# Designing a minibinder against a Burkholderiales cytoplasmic protein

Target, a cytoplasmic protein from Burkholderiales (possibly one domain of it): MPKLNLIVHGSFLAALLALSGGAALAQDPTKVAPEIYKVTSDNQYARVLDIHLKPGAKSPMHSHPGYVAVALTPCKVRFSTPGGKSQEVEFKSGEASWRDSESHSVENLGTAECHVMNIEVKNATKEKKK

Starting binder: SMSMEEFIRRFREYQREQFEREMGERELSEEEEEIRRALEKNAGRFESVAEAYEEMKESADPEIRRAFEAALRTLREMFEELLEIARELRRRR

In silico complex, binder last:
């Protein structure tokens, strides 16, 4: 009886996220967790979320389009995907990173509140304008 | 001192110049085409964030303004990383 070794390291590459559909509206973080995710600015180019996640708190599952996450405080968090995979990440205050469109929940593993701003980039149709 | 507006203007020019130098008017390998698309996508993201910043900067809280500045700097760093990959691929040819 052949037994395949199906365990492969690094199976959560960004390429797997390219298969996800555009279900962001049904899982909008400002709708499912308005006490954590608040809209602080919204125009034709970007929507800005002001995020406060208390120590030990965990967001419900939600979706984002592509965005820049900007930590305004140090943060230690666990991201969890619908498939059950998780990743612990630490951010320094002032640290920013690009994140592709994704669905996840976020748990604050730290002892202080996480304060983060997400800058959600709208529509790439302006790629040709410079 | 350099304003954020000056930073954005200079980086727009720099992107255009570097993109043309590294990716302009030549045959590209499949890998190089992939990087070209990534550079264009990154430039589009920078532009969207920059235009959003320009529309809201007069009324934005200092925290929001600082977040945009950090985001724009991050997108510049990503452009530089992609550009270095492009230069590396070119050296192998």
């Amino acid at each position: 009886m052949p037994k395949l070794n199906l365990i492969v390291h690094g199976s959560f590459l960004a390429a797997l996220l390219a298969l996800s559909g555009g279900a962001a509206l049904a899982q909008d973080p400002t709708k499912v967790a308005p006490e954590i995710y608040k809209v602080t600015s919204d125009n034709q180019y970007a929507r800005v979320l002001d995020i406060h996640l208390k120590p030990g708190a965990k967001s419900p599952m939600h979706s984002h389009p592509g965005y820049v996450a900007v930590a305004l405080t140090p943060c230690k968090v666990r991201f969890s995907t619908p498939g059950g995979k998780s990743q612990e990440v630490e951010f320094k205050s002032g640290e920013a990173s690009w994140r592709d469109s994704e669905s996840h929940s976020v748990e604050n593993l730290g002892t202080a509140e996480c304060h983060v701003m997400n800058i959600e980039v709208k529509n790439a149709t302006k790629e040709k304008k410079k | 001192s350099m304003s954020m507006e000056e930073f954005i203007r200079r980086f727009r020019e720099y992107q255009r110049e570097q993109f043309e130098r590294e990716m302009g008017e030549r045959e590209l390998s499949e890998e190089e085409e992939e990087i070209r698309r990534a550079l264009e996508k990154n430039a589009g993201r920078f532009e969207s964030v920059a235009e959003a910043y320009e529309e809201m900067k007069e009324s934005a809280d200092p925290e929001i303004r600082r977040a945009f500045e950090a985001a724009l700097r991050t997108l510049r760093e990503m452009f530089e990383e992609l550009l270095e990959i492009a230069r590396e691929l070119r050296r192998r040819r």

All structures and binding outcomes here are computed predictions, not measurements.

## Variant 1

Q: What is the likely effect of E to M at binder position 55 plus A to H at position 70?

A: Likely a large loss in binding. The binder's E55 lies against target Y45, while its A70 grazes target V70, G94 and A96. Histidine may be too bulky there, but the variant has no reliable pose and neither mutation is tested alone.

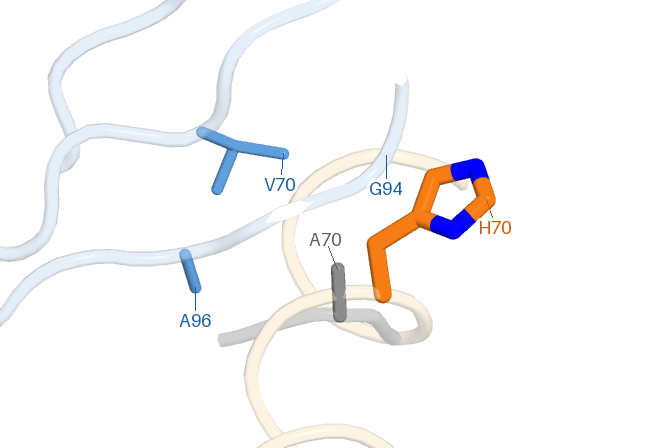
A to H at position 70 beside target V70, G94 and A96, with the old side chain gray, the new one orange and target residues blue. Here and below, any dashes link polar atoms that lie close in one sampled model; the text counts only contacts that most of the models share.

## Variant 2

Q: With E to K at position 51 and A to M at position 71, would the complex be more or less stable?

A: Much less stable, by prediction, with no dependable pose. Binder E51 rests on target Y45, and binder A71 on target V68. The charge reversal, the extra bulk or both could be responsible.

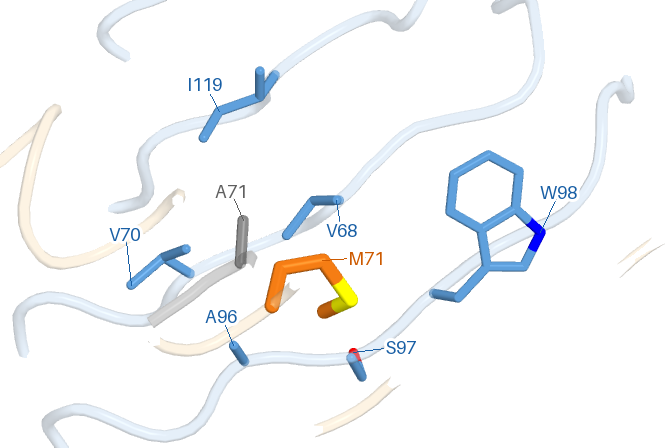
A to M at position 71, with target V68, V70, A96, S97, W98 and I119.

## Variant 3

Q: How does S to L at position 48 affect the bound state?

A: The modelled bound state is strongly destabilised. Serine lightly brushes target Y45 and V121 to N123. Leucine settles against V121, and binder M56 gains contact with target V48. These added contacts do not explain the loss.

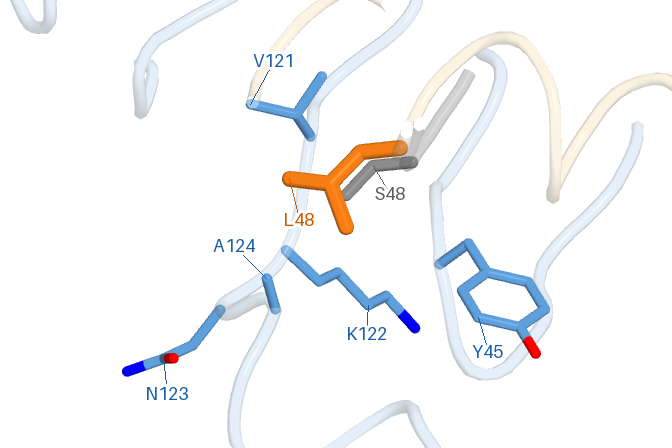
S to L at position 48, with target Y45, V121, K122, N123 and A124.

## Variant 4

Q: Is R to K at position 45 with E to K at position 63 a gain or a loss?

A: Seemingly a large loss in predicted binding. Binder R45 lies against target W98 and forms a salt bridge with target D100; lysine keeps only the W98 contact. Binder K63 retains target L72 and adds H115. The missing bridge is a plausible cause, though the two mutations are not separated.

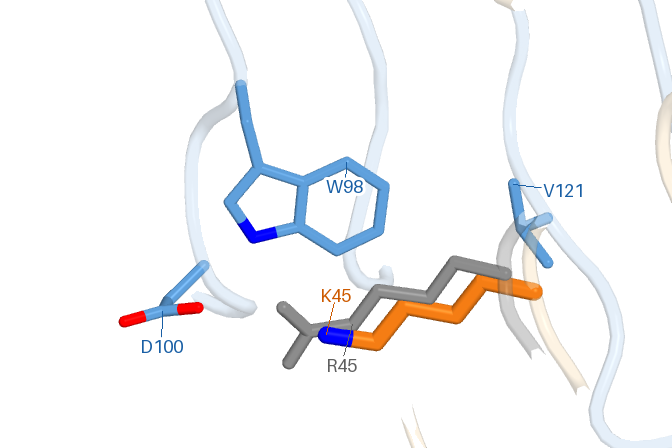
R to K at position 45, with target W98, D100 and V121.

## Variant 5

Q: True or false: with R to L at position 45 and E to L at position 55, the binder is predicted to bind less well than the best design so far.

A: True, far less well, and no trustworthy pose emerges. Leucine cannot replace arginine's salt bridge to target D100. The other mutation alters a contact with target Y45, so this pair alone cannot assign blame.

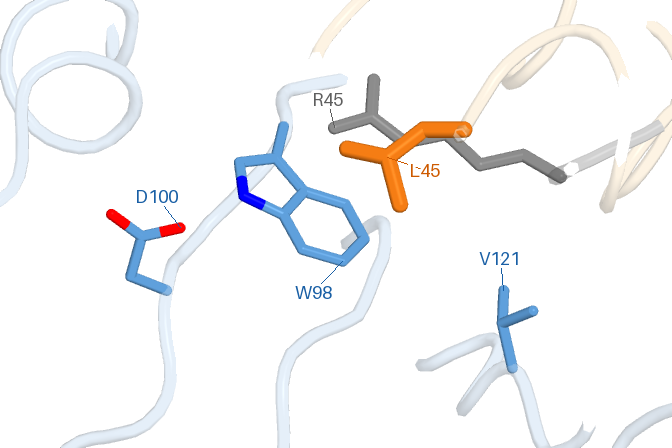
R to L at position 45, with target W98, D100 and V121.

## Variant 6

Q: Does E to V at position 51 give tighter predicted binding than the best design so far?

A: No, much weaker. Valine keeps glutamate's contact with target Y45 and adds target K128, so the contacts offer no explanation. Losing a negative charge near the target's lysine-rich tail may matter, as may valine's poorer fit in a helix.

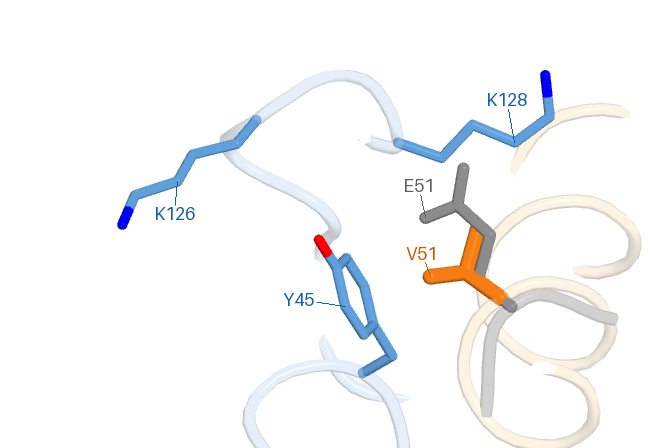
E to V at position 51, with target Y45, K126 and K128.

## Variant 7

Q: What is the likely effect of M to V at position 78?

A: Likely a large loss in binding. Methionine reaches target W98, whereas valine makes no lasting contact and the binder shifts. A long, flexible side chain seems necessary to reach that ring.

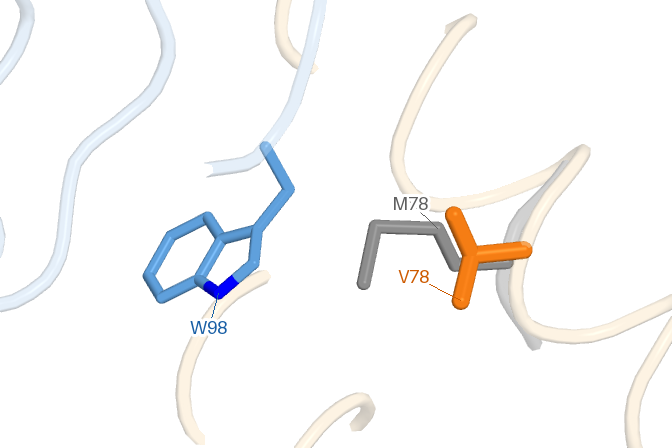
M to V at position 78, with target W98.

## Variant 8

Q: Would A to M at position 67 with F to E at position 68 make the complex more or less stable?

A: Far less stable in the prediction, with no credible pose. Binder A67 nestles against target V70 and M117, and binder F68 against target V48 and I119. Either crowding this hydrophobic patch or burying a charge in it could be costly.

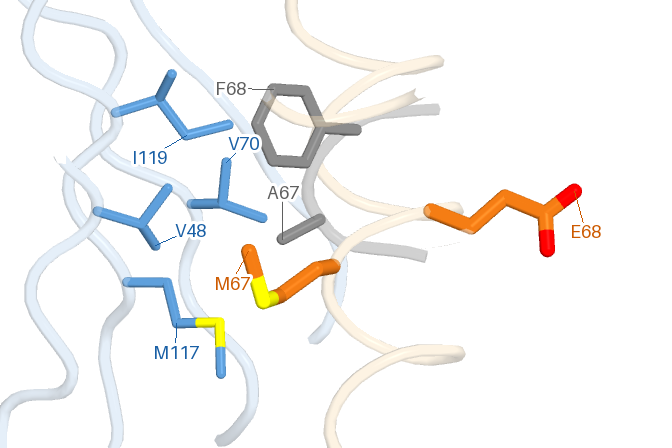
A to M at position 67 and F to E at position 68, laid onto the earlier design's pose, with target V48, V70, M117 and I119.

## Variant 9

Q: How do A to F at position 67 and L to K at position 75 affect the bound state?

A: It is predicted to be greatly destabilised, leaving the pose uncertain. Phenylalanine may not fit where alanine meets target V70 and M117. Lysine also brings charge to where leucine skims target V68 and W98. Either could be at fault.

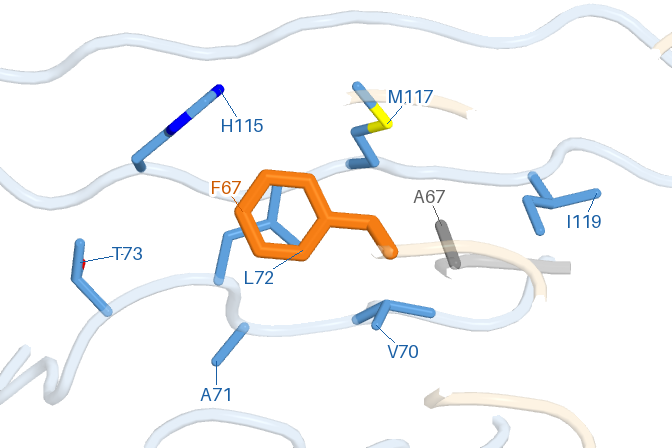
A to F at position 67, laid onto the earlier design's pose, with target V70, A71, L72, T73, H115, M117 and I119.

## Variant 10

Q: Is V to A at position 49 a gain or a loss?

A: Apparently a large loss in computed binding, without a reliable pose. Valine only grazes target I119 and V121, which hardly explains so much damage. It may also support the binder's own fold.

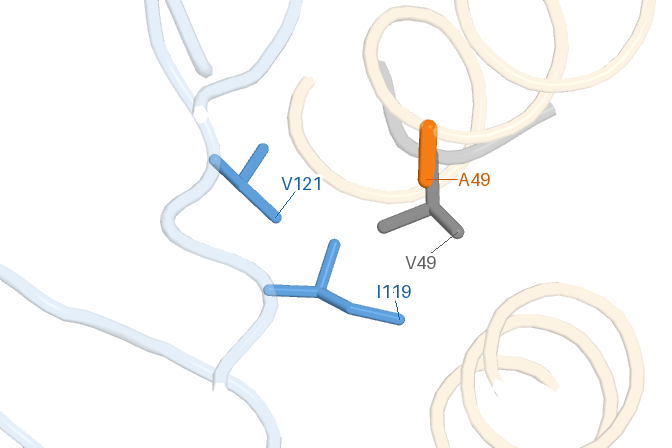
V to A at position 49, with target I119 and V121.

## Variant 11

Q: True or false: with E to N at position 63, the binder is predicted to bind less well than the best design so far.

A: False; it is predicted to bind better and becomes the best design so far. Asparagine keeps glutamate's contact with target L72 and adds M117, while binder M56 picks up target V48. A shorter, uncharged side chain may suit this hydrophobic edge.

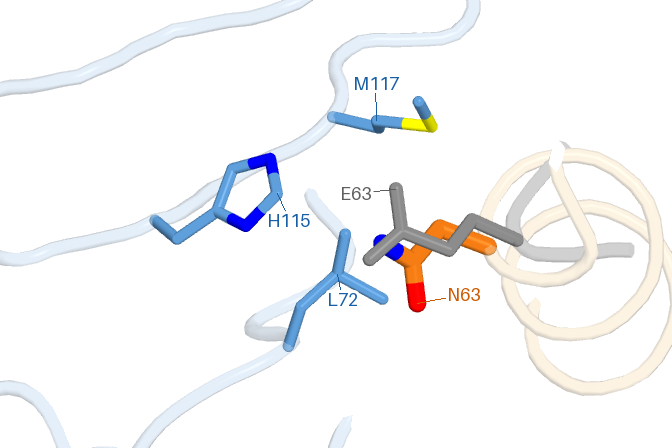
E to N at position 63, with target L72, H115 and M117.

## Variant 12

Q: Does N to M at position 63 tighten predicted binding over the new best design?

A: No, it weakens it, so asparagine stays. Methionine touches target H115 as well as L72 and M117. Binder V49 gains target I119, and binder A52 gains target A46 and a backbone hydrogen bond to target N43, while binder M56 loses target V48. The longer side chain may nudge the binder into a less favorable position.

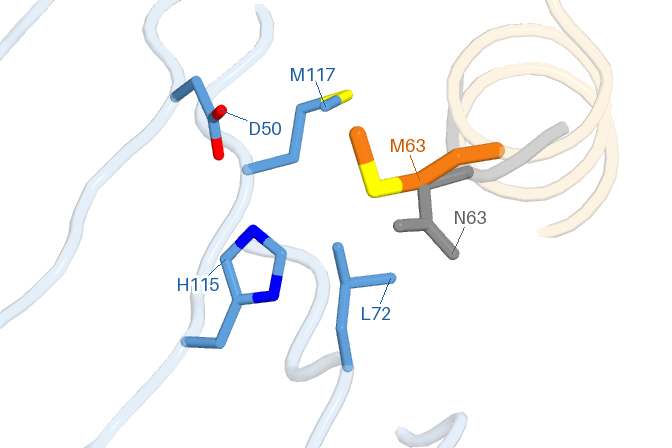
N to M at position 63, with target D50, L72, H115 and M117.

## Variant 13

Q: What is the likely effect of A to I at position 71?

A: Likely a large loss in binding, and the pose becomes unreliable. Alanine sits directly against target V68, probably leaving no room for branched isoleucine. Crowding would also fit the methionine result in variant 2.

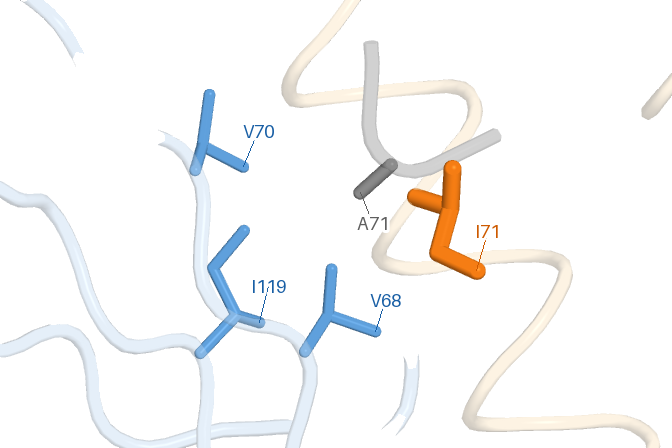
A to I at position 71, with target V68, V70 and I119.

## Variant 14

Q: With G to A at position 44 and N to A at position 63, would the complex be more or less stable?

A: Less stable, as modelled. Binder A44 brushes target A124, where glycine had no steady partner. Binder A63 only skims target L72 and M117, and binder M56 loses target V48. Alanine may be too short at 63, though losing glycine could also contribute.

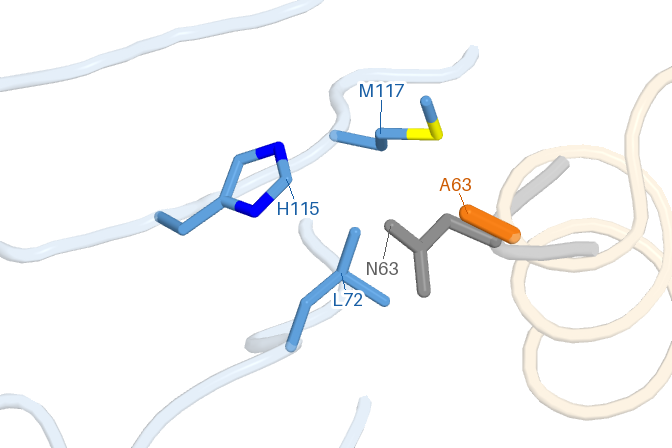
N to A at position 63, with target L72, H115 and M117.

## Variant 15

Q: How do E to L at position 55 and I to L at position 64 affect the bound state?

A: The predicted bound state is stabilised, and both mutations join N63 in the best design so far. Binder L55 trades glutamate's hydrogen bond to target N43 for close contact with N43 and Y45. At position 64, contact moves from target T40 and M117 to S41 and V48, while binder M56 loses V48. Better nonpolar packing may explain the gain, but neither mutation can be credited alone.

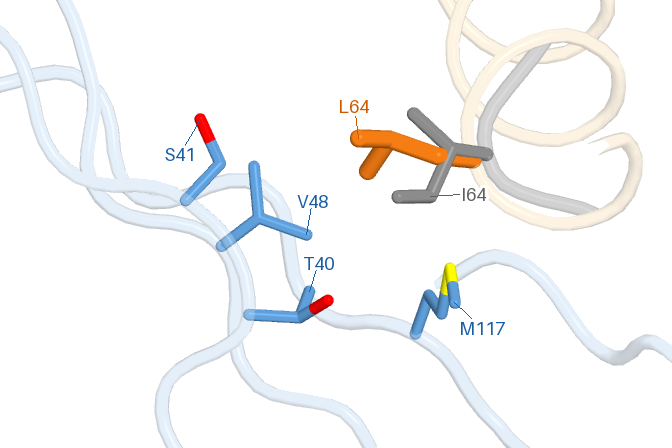
I to L at position 64, with target T40, S41, V48 and M117.

## Variant 16

Q: Is N to R at position 63 with M to S at position 78 a gain or a loss?

A: Seemingly a heavy loss in predicted binding, with no convincing pose. Arginine puts a long, charged side chain where asparagine meets target L72. Serine probably cannot reach target W98, echoing variant 7. Both may contribute.

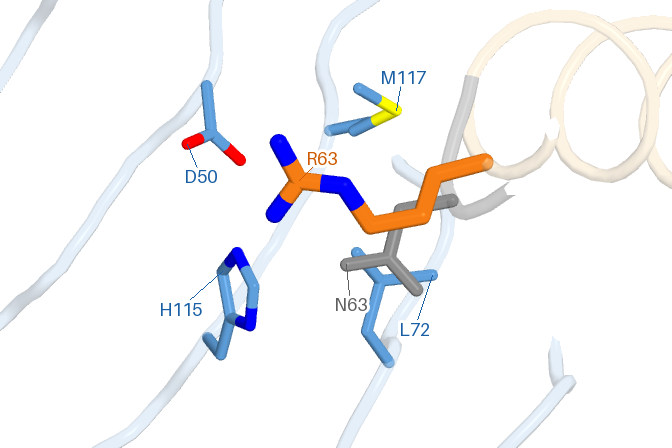
N to R at position 63, with target D50, L72, H115 and M117.

## Variant 17

Q: True or false: with R to L at position 45 alone, the binder is predicted to bind less well than the best design so far.

A: True, much less well, and no firm pose is found. Arginine lies along target W98 and pairs with target D100, a pairing leucine cannot make. Since this design tolerates L55, position 45 is also the likelier cause in variant 5.

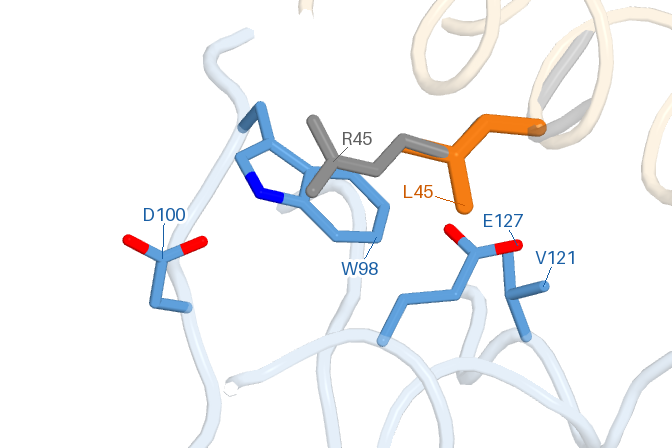
R to L at position 45, laid onto the earlier design's pose, with target W98, D100, V121 and E127.

## What the predictions favor

The overall best is variant 15, carrying E to L at position 55, E to N at position 63 and I to L at position 64. It has a confidently modelled interface and is predicted to bind far better than the starting design.

Final binder: SMSMEEFIRRFREYQREQFEREMGERELSEEEEEIRRALEKNAGRFESVAEAYELMKESADPNLRRAFEAALRTLREMFEELLEIARELRRRR

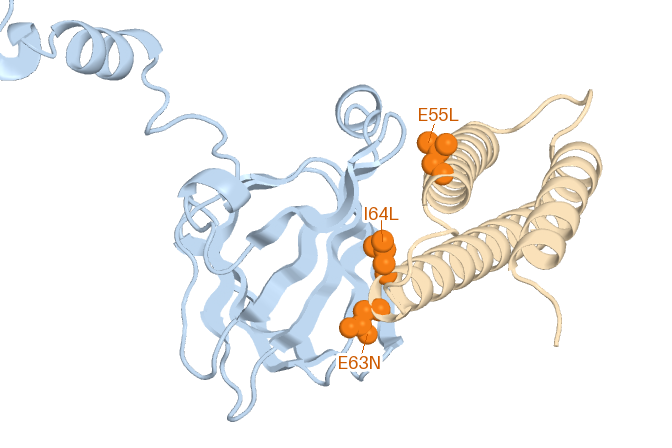
The final complex, with the target pale blue, the binder pale orange and side chains that differ from the start as orange spheres.

The predictions favor a close hydrophobic fit between the binder's third helix and the target's strands. Small binder A67 and A71 meet target V70, M117 and V68, and binder F68 covers target V48 and I119. Long binder M78 reaches target W98, while binder T74 and L75 touch target A96 and V68. At binder position 63, beside target L72, compact, neutral asparagine fares best.

On the second helix, the predictions favor R45 for its salt bridge to target D100, E51 and A52 against target Y45, and keeping S48 and V49. Binder L55, against target N43 and Y45, and binder L64, against target S41 and V48, are supported as a pair.

The predictions argue against replacing binder R45 or E51, enlarging position 48 or 71, and shortening position 49 or 78. Bulk at 67 or 70 and charge at 68 or 75 also look unfavorable, though these are only tested alongside other mutations.